# Mutations in a minibinder designed against CsgC

The target was the curli assembly protein CsgC from Rhodothermales.

Target sequence: MMRLLVLLGALFACMSSPSSLPSRSAQIHVERGATYVLSAVAEADGPARGAYDIEVRRQGAAGSSVARQSGAFELLDAGTRTLSTQSVSAAPGDHIVVSLTVTWADGQISRDALDETVGDAPAR

Starting binder sequence: SGLYVKLEEIDGEPTLIINLEAKGEEPSAEELKEKGVTVEPDKDTVTITLEEKNGFELTPKIPKDLI

Folding the sequences together gives this model.
């Protein structure tokens, strides 16, 4: 009787534990210089699949342009995957806006964003 | 085909659209080059360059194993 109650208590505690979702993230890496080098990087703690959408916008006195890129990807093991790297011409005063969304096959959504003016102190 | 590249004007902004999941006809390299877009496949990557009329460039590089 007492041993059965302890087993039921342990089982109930295991069932009541918070669900542990796989770790998933998306990041924009930036190298600042005469050009900006922007990388979209997905990370997972195990094998995973997903889709990405990245938009890079440059706005300056001489004009503006946008690149949008989307696709599917796979991680065979835990780690990171570089989805794209973009070089962007940038002059002081240009506005660089980046939006990254990763939609994972398990339904998780990972996002990152960058919004800065070339030549200003970066927030990160 | 698993790589679509086109240039559209959206809200007055030249917009380079790159879709790795689309199916259908691809624009020719000549059509893209007339609009200032070059597509350069290499061993491991495809490099796509939009040259703006002001001389600025926007250059996505895409790993081939995503295509």
């Amino acid at each position: 009787m007492m041993r059965l109650l302890v087993l039921l208590g342990a089982l109930f505690a295991c069932m009541s534990s918070p669900s542990s979702l796989p770790s998933r993230s998306a990041q924009i890496h930036v190298e600042r210089g005469a050009t900006y080098v922007l990388s979209a990087v997905a990370e997972a703690d195990g094998p995973a699949r997903g889709a990405y959408d990245i938009e890079v916008r440059r706005q300056g006195a001489a004009g503006s342009s946008v690149a949008r890129q989307s696709g599917a990807f796979e991680l065979l093991d835990a780690g990171t995957r570089t989805l794209s790297t973009q070089s962007v011409s940038a002059a002081p005063g240009d506005h660089i806006v980046v939006s990254l969304t990763v939609t994972w096959a398990d339904g998780q959504i990972s996002r990152d964003a960058l919004d800065e003016t070339v030549g200003d102190a970066p927030a990160r | 085909s698993g790589l679509y590249v086109k240039l559209e004007e959206i809200d007055g902004e030249p917009t380079l659209i790159i879709n790795l999941e689309a199916k259908g006809e691809e624009p020719s390299a000549e059509e893209l080059k007339e609009k200032g877009v070059t597509v350069e496949p290499d061993k491991d990557t495809v490099t796509i360059t939009l040259e703006e009329k002001n001389g600025f460039e926007l250059t996505p590089k895409i790993p081939k194993d995503l295509i």

No experimental measurements were used; all structures and binding effects are computational predictions.

Trial 1. A variant with Leu16 to Ala and Glu21 to Trp was built from the starting binder and was predicted to bind far more weakly. Ala16 kept its backbone hydrogen bonds to target Val66 and Arg68 but no longer packed against target Ala67. Trp21 reached target Ala51 but gave up a hydrogen bond to the target's Ala72 backbone. The added bulk apparently did not compensate for the losses.

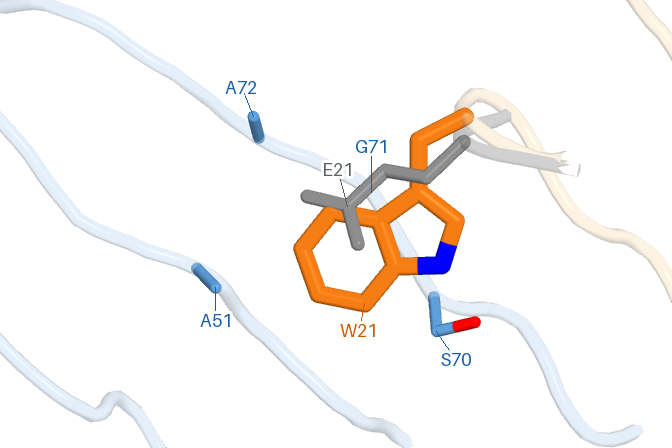
Glu21 to Trp near target Ala51, Gly71 and Ala72, with the old side chain gray, the new one orange and target residues blue. These views use one predicted model apiece and draw its polar contacts as dashes; a bond that most other predictions lack is treated as absent in the text.

Trial 2. Ile17 to Ala, Leu58 to Ala and Leu66 to Trp pushed predicted binding sharply downward. No reliable complex was obtained. Binder Leu58 had rested on target Val66, Ala67 and Val88, and binder Leu66 on target Phe73, Arg81 and Leu83, while binder Ile17 was peripheral. Shrinking one hydrophobic anchor and enlarging the other may have spoiled the fit.

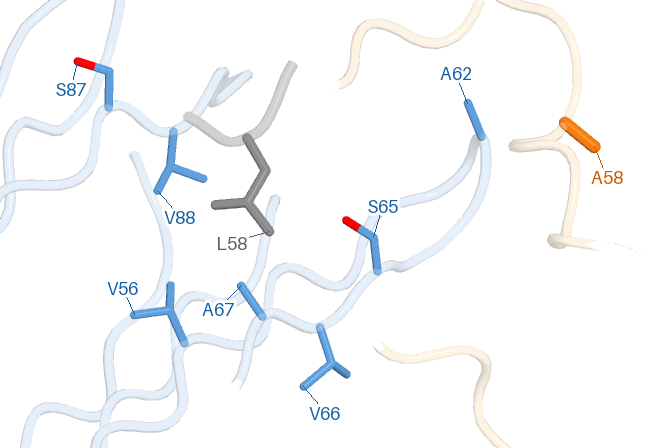
Leu58 to Ala, overlaid on the earlier pose, near target Val66, Ala67 and Val88.

Trial 3. By the model's reckoning, Pro14 to Leu with Glu21 to Ile gave a weaker binder than the best design so far. Leu14 preserved the backbone bond to target Val66. Ile21 still touched target Gly71 but lost both packing and hydrogen bonding with target Ala72, a possible source of the decline.

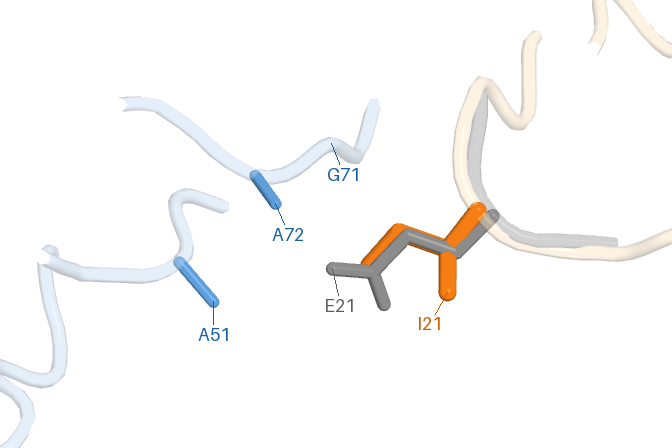
Glu21 to Ile near target Ala51, Gly71 and Ala72.

Trial 4. With Glu13 to Asp and Leu66 to Tyr, predicted binding weakened greatly. The binder could not be placed with confidence. Its Glu13 had formed a salt bridge with target Arg57 and a hydrogen bond with target Ser64. Aspartate keeps the charge but has less reach, and tyrosine may have been too large for the leucine's site.

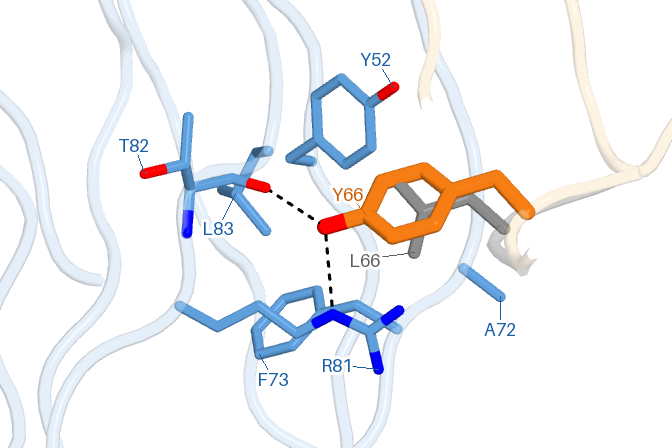
Leu66 to Tyr near target Phe73, Arg81 and Leu83.

Trial 5. The variant with Phe56 to Tyr, Glu57 to Met and Leu66 to Lys was computed to be a far weaker binder. Its position on the target was uncertain. Binder Phe56 had packed against target Arg58, Ser89 and Ala91, and binder Glu57 had bonded with target Ser89. Lys66 would bring positive charge near target Arg81, plausibly an unfavorable pairing.

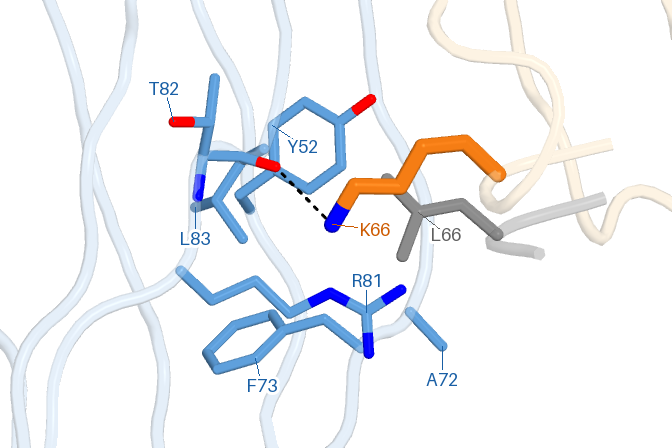
Leu66 to Lys near target Phe73, Arg81 and Leu83.

Trial 6. Leu20 to Arg and Leu58 to Val drove predicted binding steeply down. In a binder loop, Arg20 added hydrogen bonds to target Tyr52 and the target's Ala72 backbone. The shorter Val58 touched target Ala67 and Gln86 but lost target Val66 and Val88, suggesting that the new polar contacts could not replace hydrophobic packing.

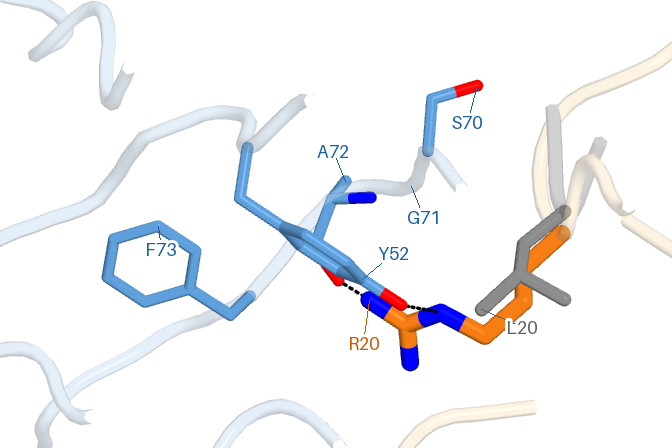
Leu20 to Arg near target Tyr52, Gly71 and Ala72.

Trial 7. In the model, Glu13 to Gln, Thr59 to Leu and Ile62 to Asn made a much weaker binder than the best design so far. No dependable pose emerged. Neutral Gln13 could not form the salt bridge to target Arg57, and Asn62 replaced a hydrophobic side chain that had lain against target Gln69. Binder Thr59 had bonded through its backbone to target Ser87.

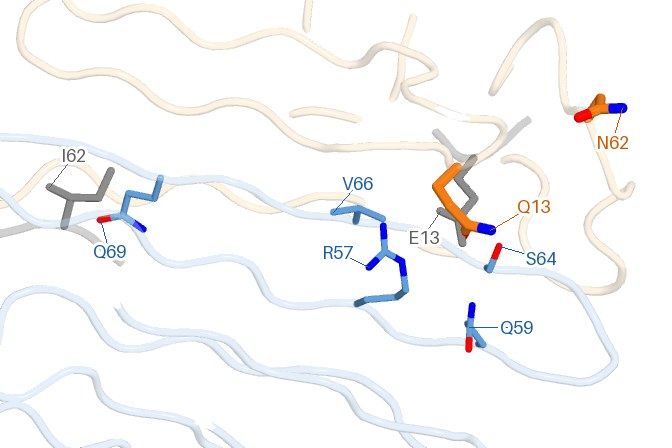
Glu13 to Gln and Ile62 to Asn, overlaid on the earlier pose, near target Arg57, Ser64 and Gln69.

Trial 8. When Leu58 to Ile, Thr59 to Ile and Pro60 to Thr were applied, predicted binding strengthened. Ile58 retained target Ala67 and Val88 and exchanged target Val66 for Ser65. Ile59 kept the backbone pairing with target Ser87, and Thr60 packed on target Gln86 as proline had. Beta-branched residues favor strands, so together they may have steadied this binder strand. The variant became the best design so far.

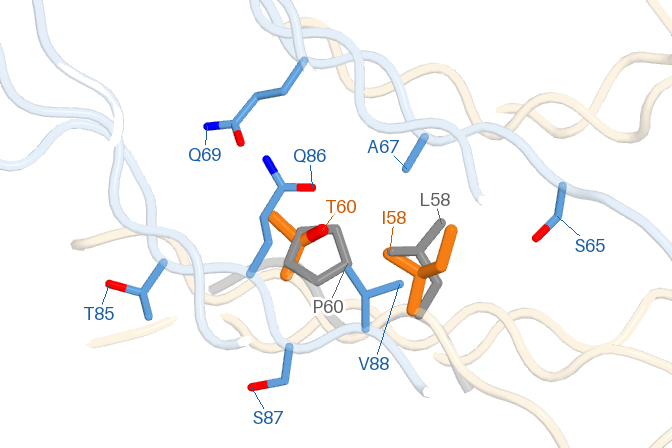
Leu58 to Ile and Pro60 to Thr near target Ser65, Ala67, Gln86 and Val88.

Trial 9. A variant with Ile18 to His, Glu21 to Ile and Glu52 to Asp was built from that design and was predicted to bind far more weakly. His18 and Ile21 kept the existing contacts. Asp52 retained the salt bridge to target Arg58 and the hydrogen bond to target Ser65, but stopped packing against the serine. Binder Pro14 also lost its backbone bond to target Val66. These modest differences did not fully explain the drop.

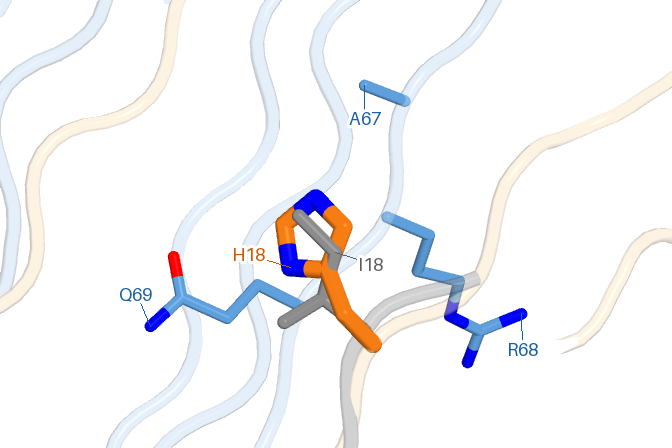
Ile18 to His near target Ala67, Arg68 and Gln69.

Trial 10. Ile18 to Phe, Glu57 to Leu and Leu66 to Gln lowered computed binding greatly. The complex was not confidently modelled. Binder Ile18 had paired with the backbone of target Arg68 and Ser70 and packed on target Gln69. A ring there may have crowded the strands, while polar Gln66 may have suited target Phe73 and Leu83 poorly.

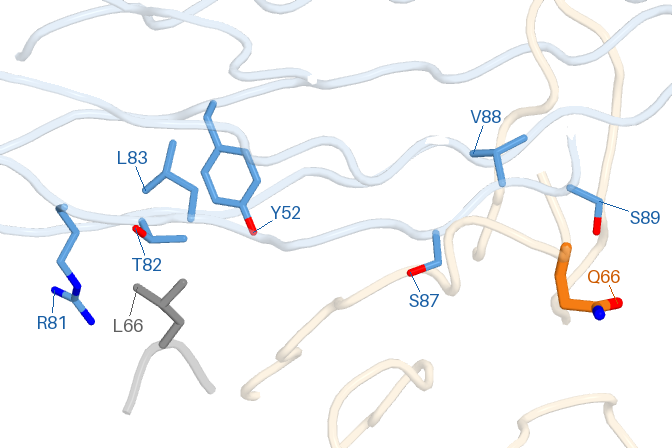
Leu66 to Gln, overlaid on the earlier pose, near target Arg81 and Leu83.

Trial 11. By the model's estimate, Leu50 to Phe with Phe56 to Ala gave a stronger binder than the best design so far. Phe50 packed against target Ser65, which leucine had only grazed. Ala56 kept contact with target Arg58 but released target Ser89 and Ala91. The new ring's packing may have outweighed that loss, although neither mutation was tested alone. Both were carried forward.

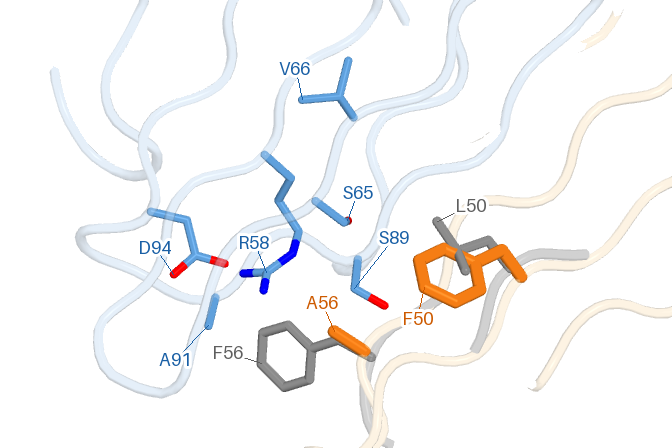
Phe56 to Ala and Leu50 to Phe near target Arg58, Ser65, Ser89 and Ala91.

Trial 12. With Leu20 to Val and Leu66 to Ile, binding was expected to weaken. Val20 kept its backbone bond to target Ser70 but no longer reached target Gly71. Ile66 stayed on target Phe73 and Leu83 but lost target Arg81, although binder Asp65 gained a hydrogen bond to that arginine. Leucine's reach seemed useful at one or both positions.

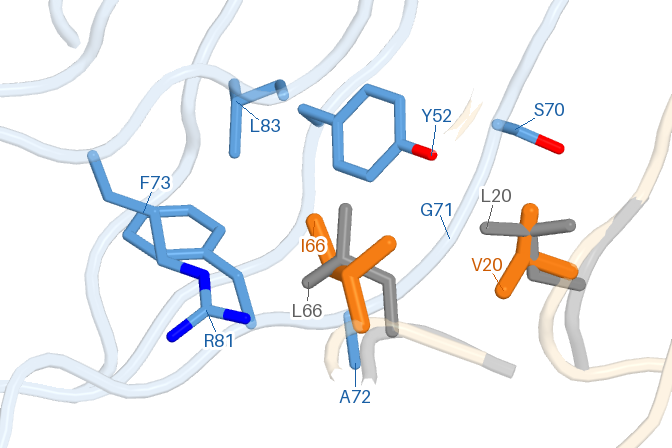
Leu66 to Ile and Leu20 to Val near target Gly71, Phe73, Arg81 and Leu83.

Trial 13. The variant with Glu13 to Gly and Ile62 to Ser was predicted to be a much weaker binder. It had no trustworthy placement. Glycine removed the side chain that engaged target Arg57, Ser64 and Val66, and serine offered little surface to target Gln69; either loss could have contributed.

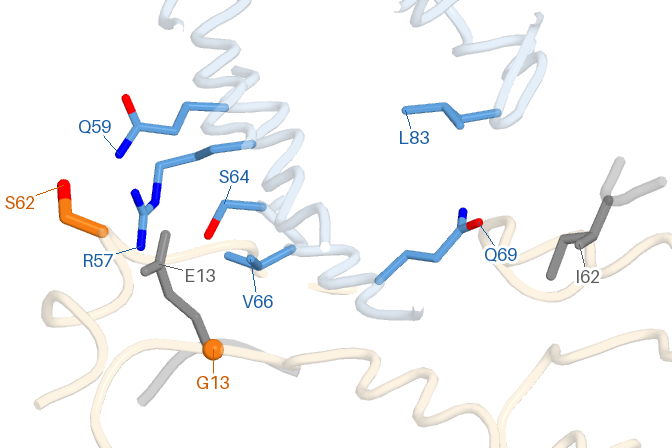
Glu13 to Gly and Ile62 to Ser, overlaid on the earlier pose, near target Arg57, Ser64 and Gln69.

Trial 14. Ile17 to Leu, Asn54 to Pro and Ala56 to Gly sent modelled binding far lower. Leu17 remained marginal to target Arg68. Pro54 and Gly56 largely gave up packing on target Ala62 and Arg58, respectively. Proline's rigidity and glycine's flexibility may also have disturbed the binder's loop and adjoining strand.

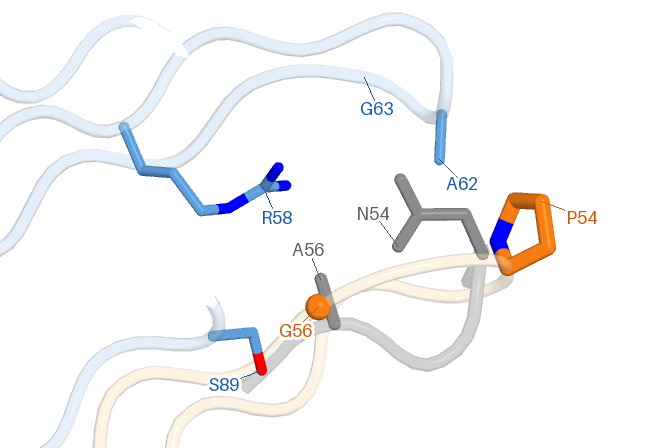
Asn54 to Pro and Ala56 to Gly near target Arg58 and Ala62.

Trial 15. By the model's reckoning, Glu21 to Pro with Ile58 to Gln bound about as well as the best design so far. Pro21 made no lasting target contact. Gln58 kept its packing on target Val88 and hydrogen-bonded to target Ser65 and the target's Val56 backbone, perhaps offsetting the lost contacts. The mutations were not retained.

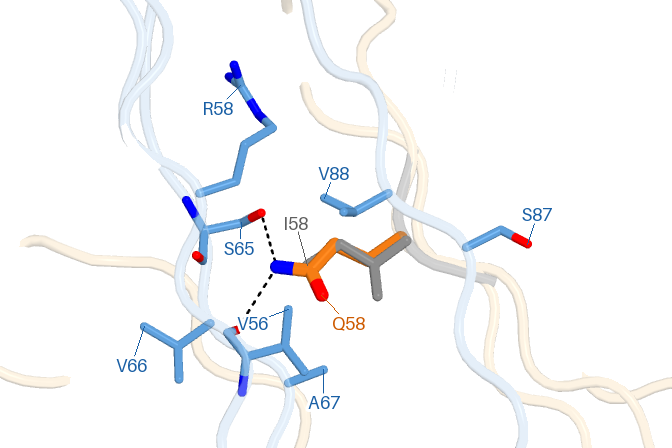
Ile58 to Gln near target Val56, Ser65 and Val88.

Trial 16. When Leu16 to Lys, Glu52 to Arg and Leu66 to Phe were introduced, predicted binding weakened severely. No binding arrangement was well supported. Arg52 reversed the charge facing target Arg58, likely turning attraction into repulsion. Lys16 put a charge where leucine had covered target Ala67, and Phe66 enlarged another packing residue.

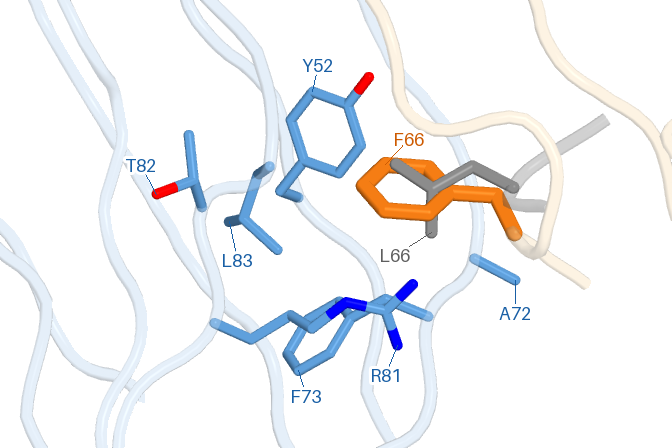
Leu66 to Phe near target Phe73, Arg81 and Leu83.

Trial 17. The variant with Ala56 to Gly and Glu57 to Trp was computed to bind far more weakly. Its pose remained unresolved. Binder Ala56 had touched target Arg58, and binder Glu57 had paired with target Ser89. A flexible glycine beside a bulky tryptophan may have unsettled that pairing.

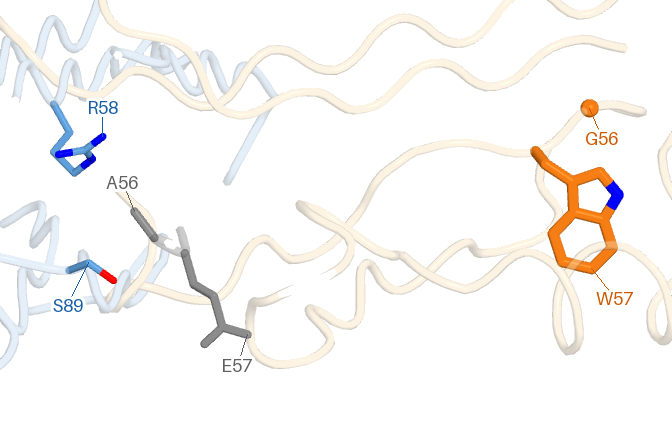
Glu57 to Trp and Ala56 to Gly, overlaid on the earlier pose, near target Arg58 and Ser89.

The best design overall came from trial 11 and carried Leu50 to Phe, Phe56 to Ala, Leu58 to Ile, Thr59 to Ile and Pro60 to Thr. It was predicted to bind far better than the start, with a confidently modelled interface in which binder Thr60 also hydrogen-bonded to target Gln86.

Final binder sequence: SGLYVKLEEIDGEPTLIINLEAKGEEPSAEELKEKGVTVEPDKDTVTITFEEKNGAEIITKIPKDLI

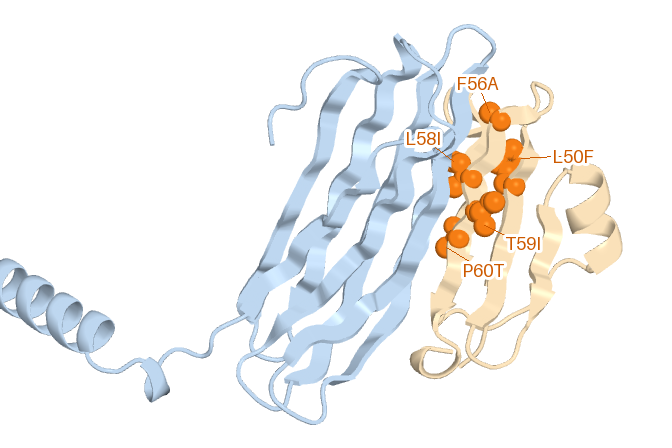
The final complex, with the target pale blue, the binder pale orange and side chains differing from the start as orange spheres.

The predictions favored a binder that paired its backbone along exposed target strands: binder positions 14, 16, 18 and 20 with target Val66, Arg68 and Ser70, and binder positions 57, 59 and 61 with target Ser89, Ser87 and Thr85. Acidic binder residues Glu13, Glu52 and Asp65 met target Arg57, Arg58 and Arg81, respectively. Medium aliphatic side chains supplied much of the packing: binder Leu16 on target Ala67, binder Ile18 and Ile62 on target Gln69, and binder Leu66 on target Phe73 and Leu83. Beta-branched residues at binder positions 58 to 60 were favored as a group, as was Phe50 with Ala56.

Binder position 58 appeared to need enough reach for target Val88, which leucine, isoleucine and glutamine provided. The predictions argued against shortening or changing the charge of binder Glu13 or Glu52, replacing binder Leu66, shrinking the aliphatic anchors, or placing glycine at binder position 56. Because mutations were always combined, these single-position preferences remain inferences.